The target is a DUF4351 domain-containing protein from Cyanophyceae.

Target sequence: MSSLYFQAELSTILPQQQEGVMEIVTSWMEQGMRQATVSLVQRLLNRRCGGISPELDLAVQQLSTPQLEELSEALLDFTSEADLVAWLNERTEG

Starting nanobody, numbered sequentially along its chain: QVQLQESGGGLVQAGGSLRLSCAASGITSANYRMAWYRQTPGKQRERIAIIKIMDSTKYVDSVKGRFTISRDDAKNTMYLQMNSLIPEDTAVYYCNLREMNEYGDEDFWGRGTQVTVSS

The two are predicted to dock like this:
């Protein structure tokens, strides 16, 4: 519903300005969805592992969206913080 | 941009020791690992030591027990202590960093430093 109002307002400005506005709005939406995904994954990790060090919380925050999704599936089998460390190390080793 | 600069190479007698340093700058992620590679002319580059998150380390068999990888987070510097050197350790040694962040994975390389072990 709010998307329809945004499209209508966007049509009232020049095409070059429209592209710039859409890029900003898309960036905000992607940032918001990413922040929500990180928050959910961190909550699940705390539940599965009994707490995560600040260093590892930062490492999770800096994962890509595909990696966060991959982690959300893998964490179902985690029982400790060591499982998160192993998971991260496996992906950074190359 | 991550930049890596090796130092500490040189000429050393068999049985001797050297310590290599790799100064790093421009790291933007907590998800990175560092490694030492070496290469002799005509051969492919070989990863010989790696240091990962929480200082987890691995070594290839040919250097295990003789080489020690470490890092000093305050200086953003990785080290390779090389003891009991043999002529077969002669190579160009490269510092490598692999960084994983929200935009993807990337490897960065130093220019390399020559180590020559004379018999």
């Amino acid at each position: 519903m709010s998307s329809l109002y945004f499209q209508a307002e966007l049509s009232t400005i020049l095409p070059q300005q429209q592209e710039g506005v859409m890029e900003i709005v898309t960036s905000w939406m992607e940032q918001g969805m990413r922040q929500a995904t990180v928050s959910l994954v961190q909550r699940l990790l705390n539940r599965r592992c009994g707490g995560i060090s600040p260093e590892l919380d930062l490492a999770v925050q800096q994962l890509s969206t595909p990696q966060l999704e991959e982690l959300s599936e893998a964490l179902l089998d985690f029982t400790s913080e060591a499982d998160l460390v192993a998971w991260l190390n496996e992906r950074t080793e190359g | 941009q991550v930049q890596l600069q090796e130092s500490g190479g040189g000429l050393v007698q068999a049985g001797g020791s050297l310590r290599l340093s790799c100064a790093a700058s421009g790291i933007t992620s907590a998800n990175y690992r560092m490694a030492w590679y070496r290469q002799t002319p005509g051969k492919q580059r070989e990863r010989i030591a790696i240091i990962k998150i929480m200082d987890s380390t691995k070594y290839v068999d040919s250097v295990k027990g003789r080489f020690t990888i470490s890092r000093d987070d305050a200086k953003n510097t990785m080290y390779l202590q090389m003891n009991s050197l043999i002529p077969e350790d002669t190579a160009v040694y490269y510092c490598n960093l692999r960084e994983m962040n929200e935009y993807g994975d990337e490897d960065f390389w130093g220019r390399g430093t020559q180590v020559t072990v004379s018999s």

Every structure and every statement about binding here comes from computation, with no experimental measurement behind it.

## Mutant 1: CDR2

Replacing the binder's Ile50 with Val and Lys58 with Arg lowered computed binding, so the starting design stayed. Both original residues had met the target's Glu93, Ile50 through packing and Lys58 through a salt bridge. The mutant had no reliable modelled pose. A shorter hydrophobic group or a bulkier positive one may have suited that glutamate less well, but the two effects could not be separated.

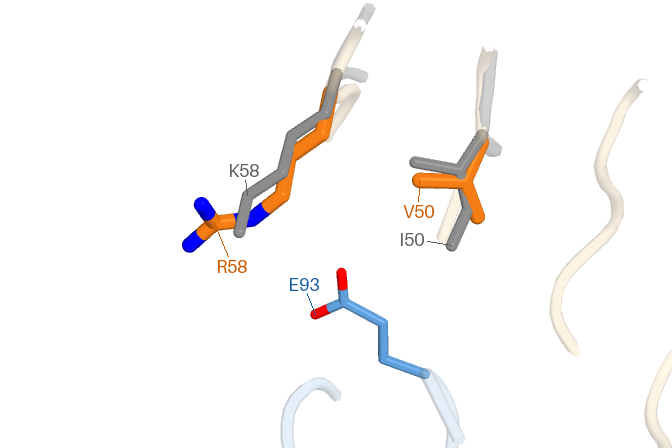
Lys58 to Arg and Ile50 to Val beside the target's Glu93, with old side chains in gray, new ones in orange and target residues in blue. In every panel, a dashed line is a polar contact in that particular model; only those that persist from model to model count as bonds in the text.

## Mutant 2: CDR1 and CDR2

With Ala30 to Asp and Ile53 to Tyr, the binder ranked lower than the start and was set aside. Ala30 had rested against the target's Leu58 and Ala59, and Ile53 against its Leu88 and Asn89. Added charge or bulk could have disturbed these largely nonpolar contacts, though the mutant's placement was too uncertain to tell.

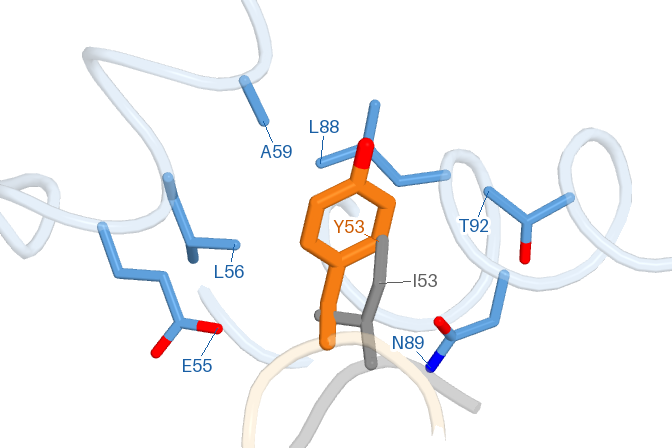
Ile53 to Tyr among target residues including Leu88 and Asn89.

## Mutant 3: CDR1

Asn31 to Tyr was predicted to bind far more tightly, and this mutant became the best design so far. Asparagine had reached only the target's Ala59. The tyrosine spread across Ala59, Gln62, Leu63, Leu88 and Arg91 and hydrogen-bonded to the backbone of Leu88, probably helping by filling the space between two target helices.

The surrounding contacts shifted too. The binder's Thr28 and Ala30 lost their backbone hydrogen bonds to the target's Gln62, while its Asn101 gained a backbone hydrogen bond, and Asp105 a salt bridge, to the target's Arg91.

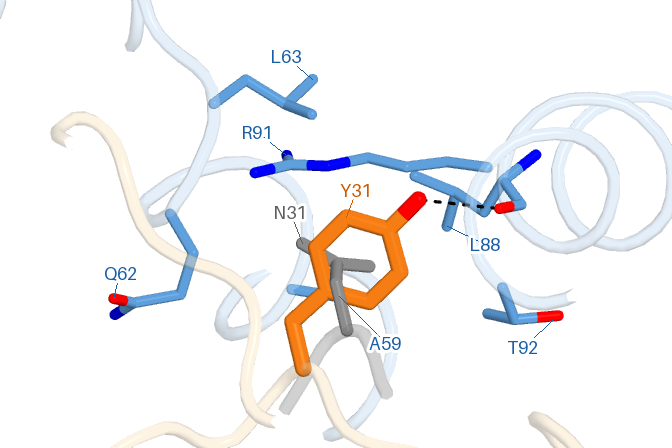
Asn31 to Tyr with the target's Ala59, Gln62, Leu63, Leu88, Arg91 and Thr92.

## Mutant 4: CDR3

Computed binding fell sharply with Glu102 to Asp and Asp105 to Asn, and neither was kept. Glu102 had lain against the target's Arg34 and shared a backbone hydrogen bond with its Gln62, while Asp105 had paired with its Arg91. One replacement shortened an acidic side chain and the other removed a charge. No dependable pose emerged to show which mattered.

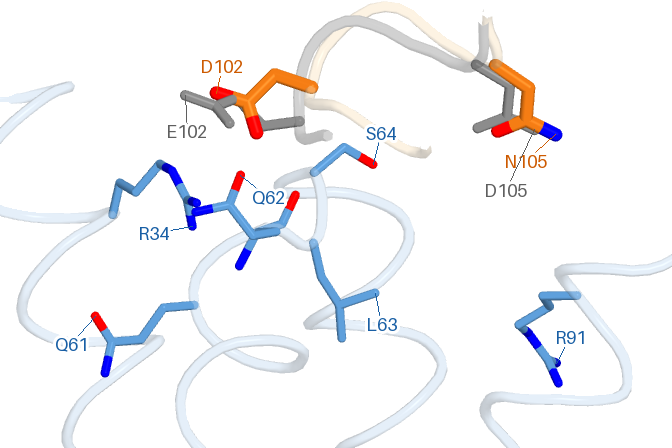
Glu102 to Asp and Asp105 to Asn near the target's Arg34, Gln62 and Arg91.

## Mutant 5: CDR2 and CDR3

The mutant carrying Ile53 to Leu and Glu102 to Pro ranked higher and took over as the best design so far. Leu53 retained the backbone hydrogen bond to the target's Asn89 and added packing against Leu88, which isoleucine no longer made in the Tyr31 design. Pro102 gave up the backbone hydrogen bond to the target's Gln62 but lay against both that residue and Arg34. Closer nonpolar fit or a stiffer CDR3 could account for the gain, and neither replacement could be credited alone.

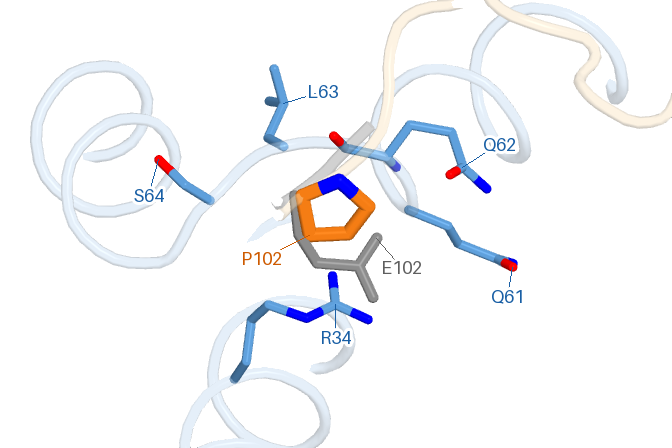
Glu102 to Pro beside the target's Arg34 and Gln62.

## Mutant 6: CDR1

Ala30 to Pro left computed binding about where it was, so alanine stayed. Proline kept the contact with the target's Leu58 and also reached Gln62. The position evidently had room for a small nonpolar ring, without much to gain from it.

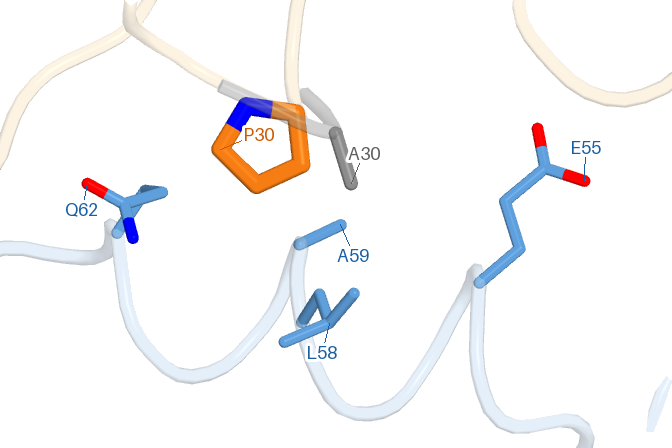
Ala30 to Pro near the target's Leu58 and Gln62.

## Mutant 7: CDR1 and CDR3

Ser29 to Glu together with Pro102 to Ala was predicted to bind more weakly and was dropped. Glu29 leaned on the target's Gln62, which serine had only grazed. Ala102 restored the backbone hydrogen bond to Gln62 but lost proline's packing on it and on Arg34. The backbones of the binder's Ala30, Tyr31 and Met100 also bonded to Gln62. These additions apparently did not offset the lost packing or rigidity, or some cost of the new charge.

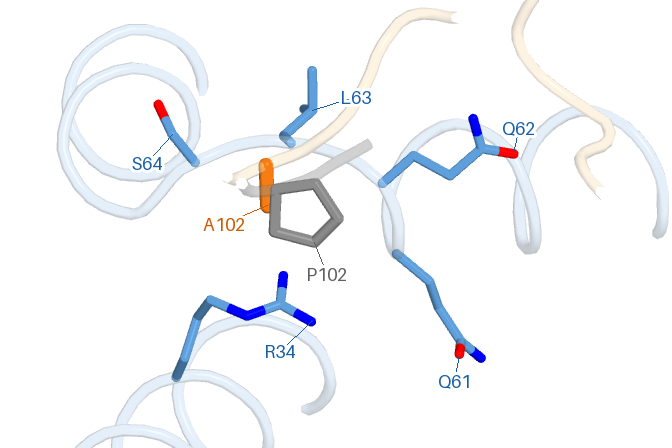
Pro102 to Ala with the target's Arg34 and Gln62.

## Mutant 8: CDR2 and CDR3

The ranking hardly moved with Met54 to Gly and Asn101 to Asp, and the pair was not adopted. Glycine gave up methionine's contacts with the target's Leu56 and Val85. Asp101 lost the backbone hydrogen bond to the target's Arg91 and only brushed Gln62, while the binder's Ile50 came against the target's Glu93. Either the lost contacts were worth little or one replacement compensated for the other.

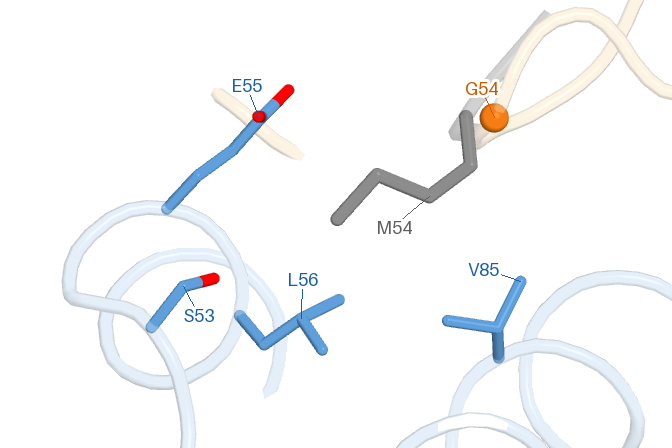
Met54 to Gly near the target's Leu56 and Val85.

## Mutant 9: CDR2

Lys52 to His was predicted to bind about as tightly as the best design so far, which kept its lysine. Histidine still lay against the target's Asn89 and Glu93, but exchanged the Glu93 salt bridge for packing and a hydrogen bond with Thr92. The even trade suggested that this position did not require a positive charge.

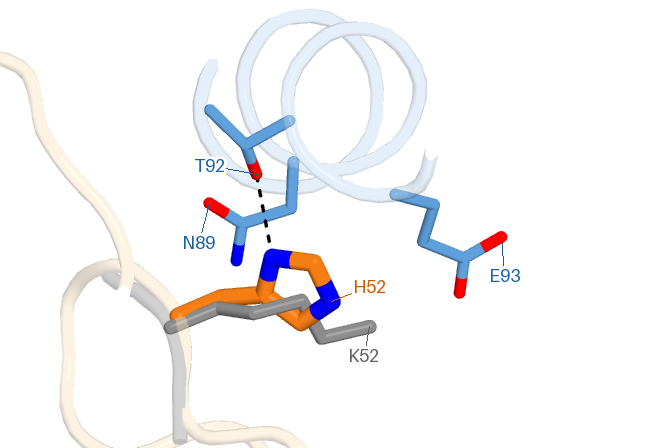
Lys52 to His with the target's Asn89, Thr92 and Glu93.

## Mutant 10: CDR1 and CDR3

Tyr31 to Ile and Met100 to Thr sent computed binding steeply down, and both were discarded. Ile31 still touched the target's Ala59, Gln62 and Thr92, but no longer reached Leu63, Leu88 or Arg91, and the hydrogen bond to Leu88 disappeared. Thr100 kept contact with the target's Thr92 and lost Arg91. Shrinking both side chains may have left this region underfilled, though their separate costs were unknown.

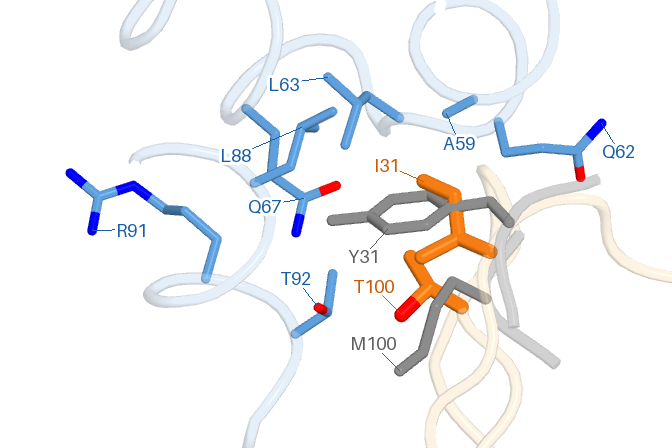
Tyr31 to Ile and Met100 to Thr among target residues including Leu63, Leu88, Arg91 and Thr92.

## Mutant 11: CDR3

A mutant with Pro102 to Met and Gly104 to Ala ranked about level with the best design so far and did not displace it. Met102 lay against the target's Arg34 and Ser64 and recovered the backbone hydrogen bond to Gln62. Neither residue at binder position 104 made a lasting contact. A flexible side chain that still covered Arg34 thus seemed an adequate substitute for proline.

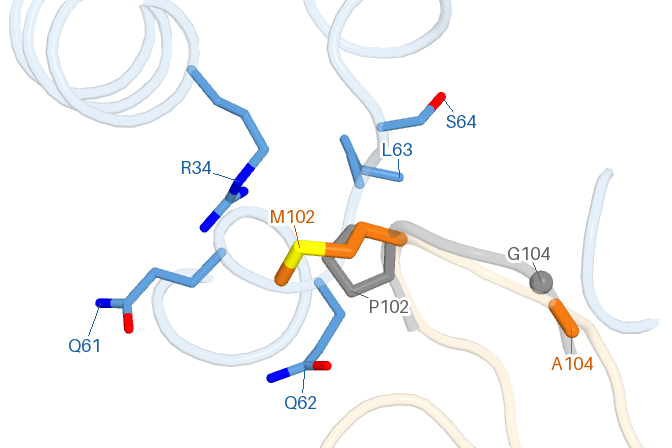
Pro102 to Met and Gly104 to Ala, with target residues including Arg34, Gln62 and Ser64.

## Mutant 12: CDR1 and CDR3

Combining Tyr31 to His with Gly104 to Leu gave a much lower ranking, and the mutant went no further. It could not be placed on the target with confidence. Histidine's smaller, more polar ring may have fitted poorly where tyrosine had met the target's Leu63 and Leu88. Gly104 had made no stable contact, but a leucine there could have altered the loop's shape.

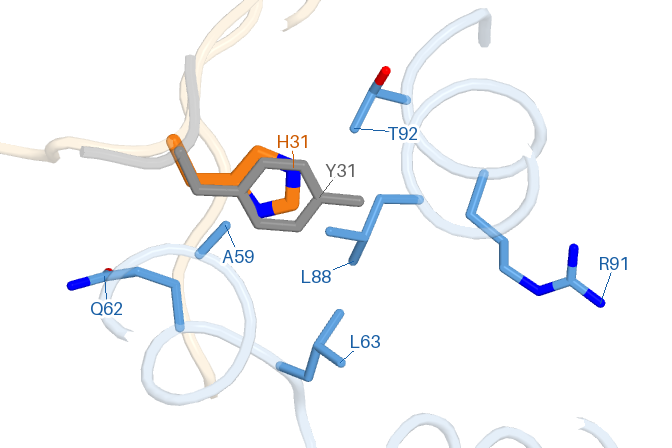
Tyr31 to His among target residues including Leu63 and Leu88.

## Mutant 13: CDR3

Computed binding went up with Asn101 to Asp and Asp105 to Glu, making this the best design so far. Both positions lost their links to the target's Arg91: Asp101 only skimmed Gln62, and Glu105 had no persistent partner. Elsewhere, the binder's Ser29, Ile50 and Leu53 gained packing on the target's Gln62, Glu93 and Glu55, respectively, while Lys52, Arg98 and Met100 each lost some contact. The local contacts did not explain the improvement, which may have reflected a shift in how the whole binder sat.

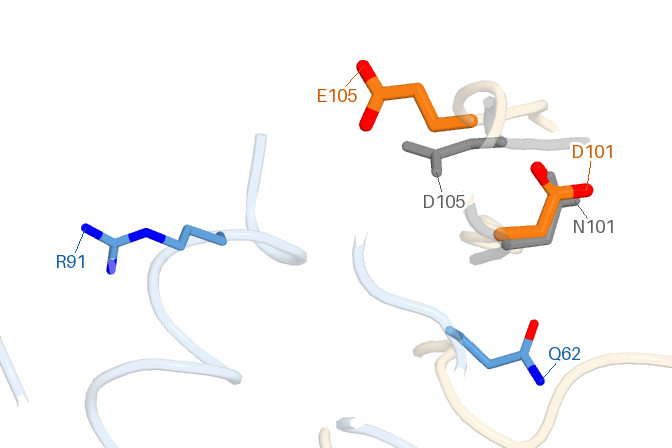
Asn101 to Asp and Asp105 to Glu with the target's Gln62 and Arg91.

## Mutant 14: CDR1 and CDR2

Tyr31 to Phe with Lys52 to Thr was predicted to bind far more weakly and was not carried forward. Phenylalanine lacked the hydroxyl that had bonded to the backbone of the target's Leu88, and threonine could not form lysine's salt bridge with the target's Glu93. With no trustworthy pose and both replacements made together, the drop could not be assigned to either loss.

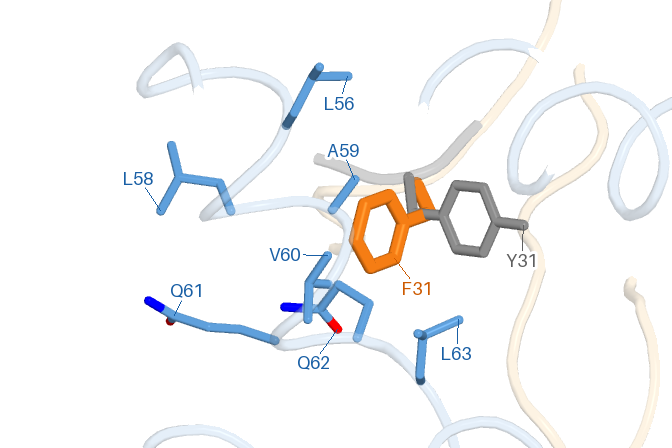
Tyr31 to Phe, with the mutant laid onto the earlier design's pose, near the target's Ala59, Gln62 and Leu63.

## Mutant 15: CDR1 and CDR2

Ser29 to Asn and Met54 to Phe ranked far lower, leaving the best design so far unchanged. Both kept their partners on the target, Gln62 for position 29 and Leu56 and Val85 for position 54. However, the target's Glu55 lost its packing with the binder's Leu53 and its salt bridge with framework Arg71. The rigid phenyl ring might have nudged this edge of the interface apart, although Asn29 could also have contributed.

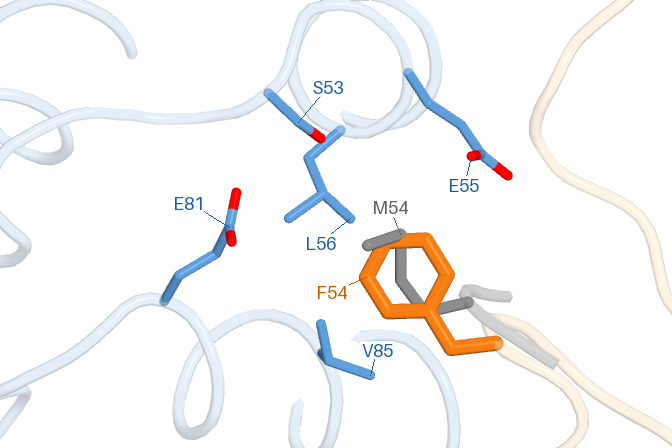
Met54 to Phe near the target's Glu55, Leu56 and Val85.

## Mutant 16: CDR2

On its own, Leu53 to Asn brought a large fall in computed binding, so leucine was retained. Asparagine preserved the backbone hydrogen bond to the target's Asn89 and formed a new hydrogen bond to Glu55, but lost the packing on Glu55 and Leu88. Since the two side chains are similar in size, the result pointed to a need for nonpolar surface that a polar bond could not replace.

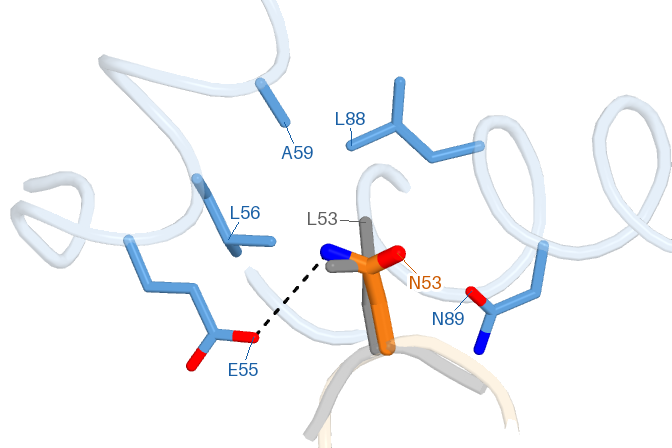
Leu53 to Asn with the target's Glu55, Leu88 and Asn89.

## Mutant 17: CDR1 and CDR2

With Tyr31 to Leu and Lys52 to Leu, computed binding was essentially unchanged, and the replacements were not taken up. Leu31 touched the target's Ala59, Gln62 and Thr92 but lost Leu63 and Leu88, including the hydrogen bond. Leu52 packed against the target's Asn89 and Glu93 without a salt bridge.

The binder's Arg47 gained a salt bridge to Glu93, and its Arg33 a hydrogen bond to that residue's backbone, while the target's Glu55 lost its contacts with Leu53 and Arg71. Similar Glu93 bonds had accompanied the steep fall with Ile31 and Thr100, so they did not readily explain this result. Tyrosine was nevertheless dispensable in this combination.

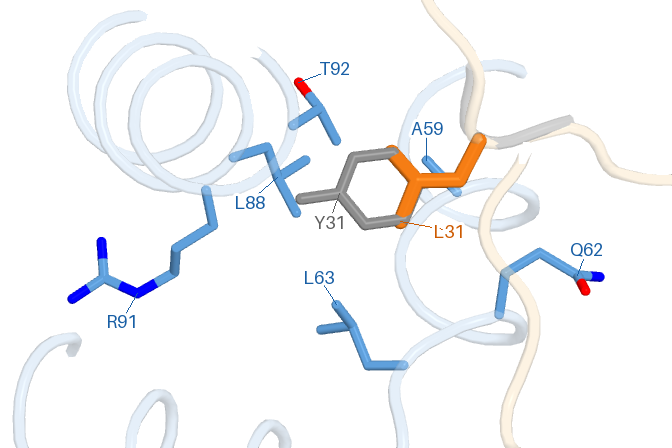
Tyr31 to Leu among target residues including Ala59, Gln62, Leu88 and Thr92.

## The final design and the target's preferences

The best design overall was mutant 13, which combined Asn31 to Tyr, Ile53 to Leu, Asn101 to Asp, Glu102 to Pro and Asp105 to Glu. It ranked far higher than the start and had a confidently predicted interface.

Final sequence: QVQLQESGGGLVQAGGSLRLSCAASGITSAYYRMAWYRQTPGKQRERIAIIKLMDSTKYVDSVKGRFTISRDDAKNTMYLQMNSLIPEDTAVYYCNLREMDPYGEEDFWGRGTQVTVSS

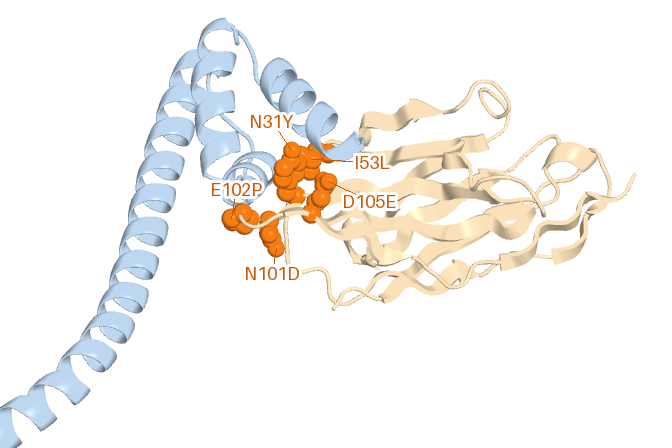
The whole final complex, with the target in pale blue, the binder in pale orange and the side chains that differ from the start as orange spheres.

The predictions favored filling the space between the target's Ala59 to Leu63 stretch and its Leu88 to Thr92 stretch. Tyrosine at binder position 31 gave the clearest gain, combining broad packing with a backbone hydrogen bond to the target. Leucine held level when paired with Leu52, whereas Ile, His and Phe each belonged to much lower-ranked double mutants. Beside it, binder position 53 favored an aliphatic side chain, best represented by leucine against the target's Leu88.

Around the target's Glu93, the favored design retained the binder's Arg47, Ile50, Lys52 and Lys58, although position 52 tolerated losing its charge. Binder Arg33 held the target's Thr92, and binder Arg71 paired with its Glu55. At binder position 102, the predictions favored Pro or Met lying against the target's Arg34. Asp101 and Glu105 helped as a pair, without a clear contact to explain why.

The best-supported replacement to avoid was polar Asn at binder position 53. Evidence from double mutants also argued, less firmly, against aromatic rings at 53 or 54, larger polar residues at 29, Asp at 30, Thr at 52 or 100, and Ala or Asp at 102. Overall, the predictions favored well-fitted packing over extra hydrogen bonds gained at its expense.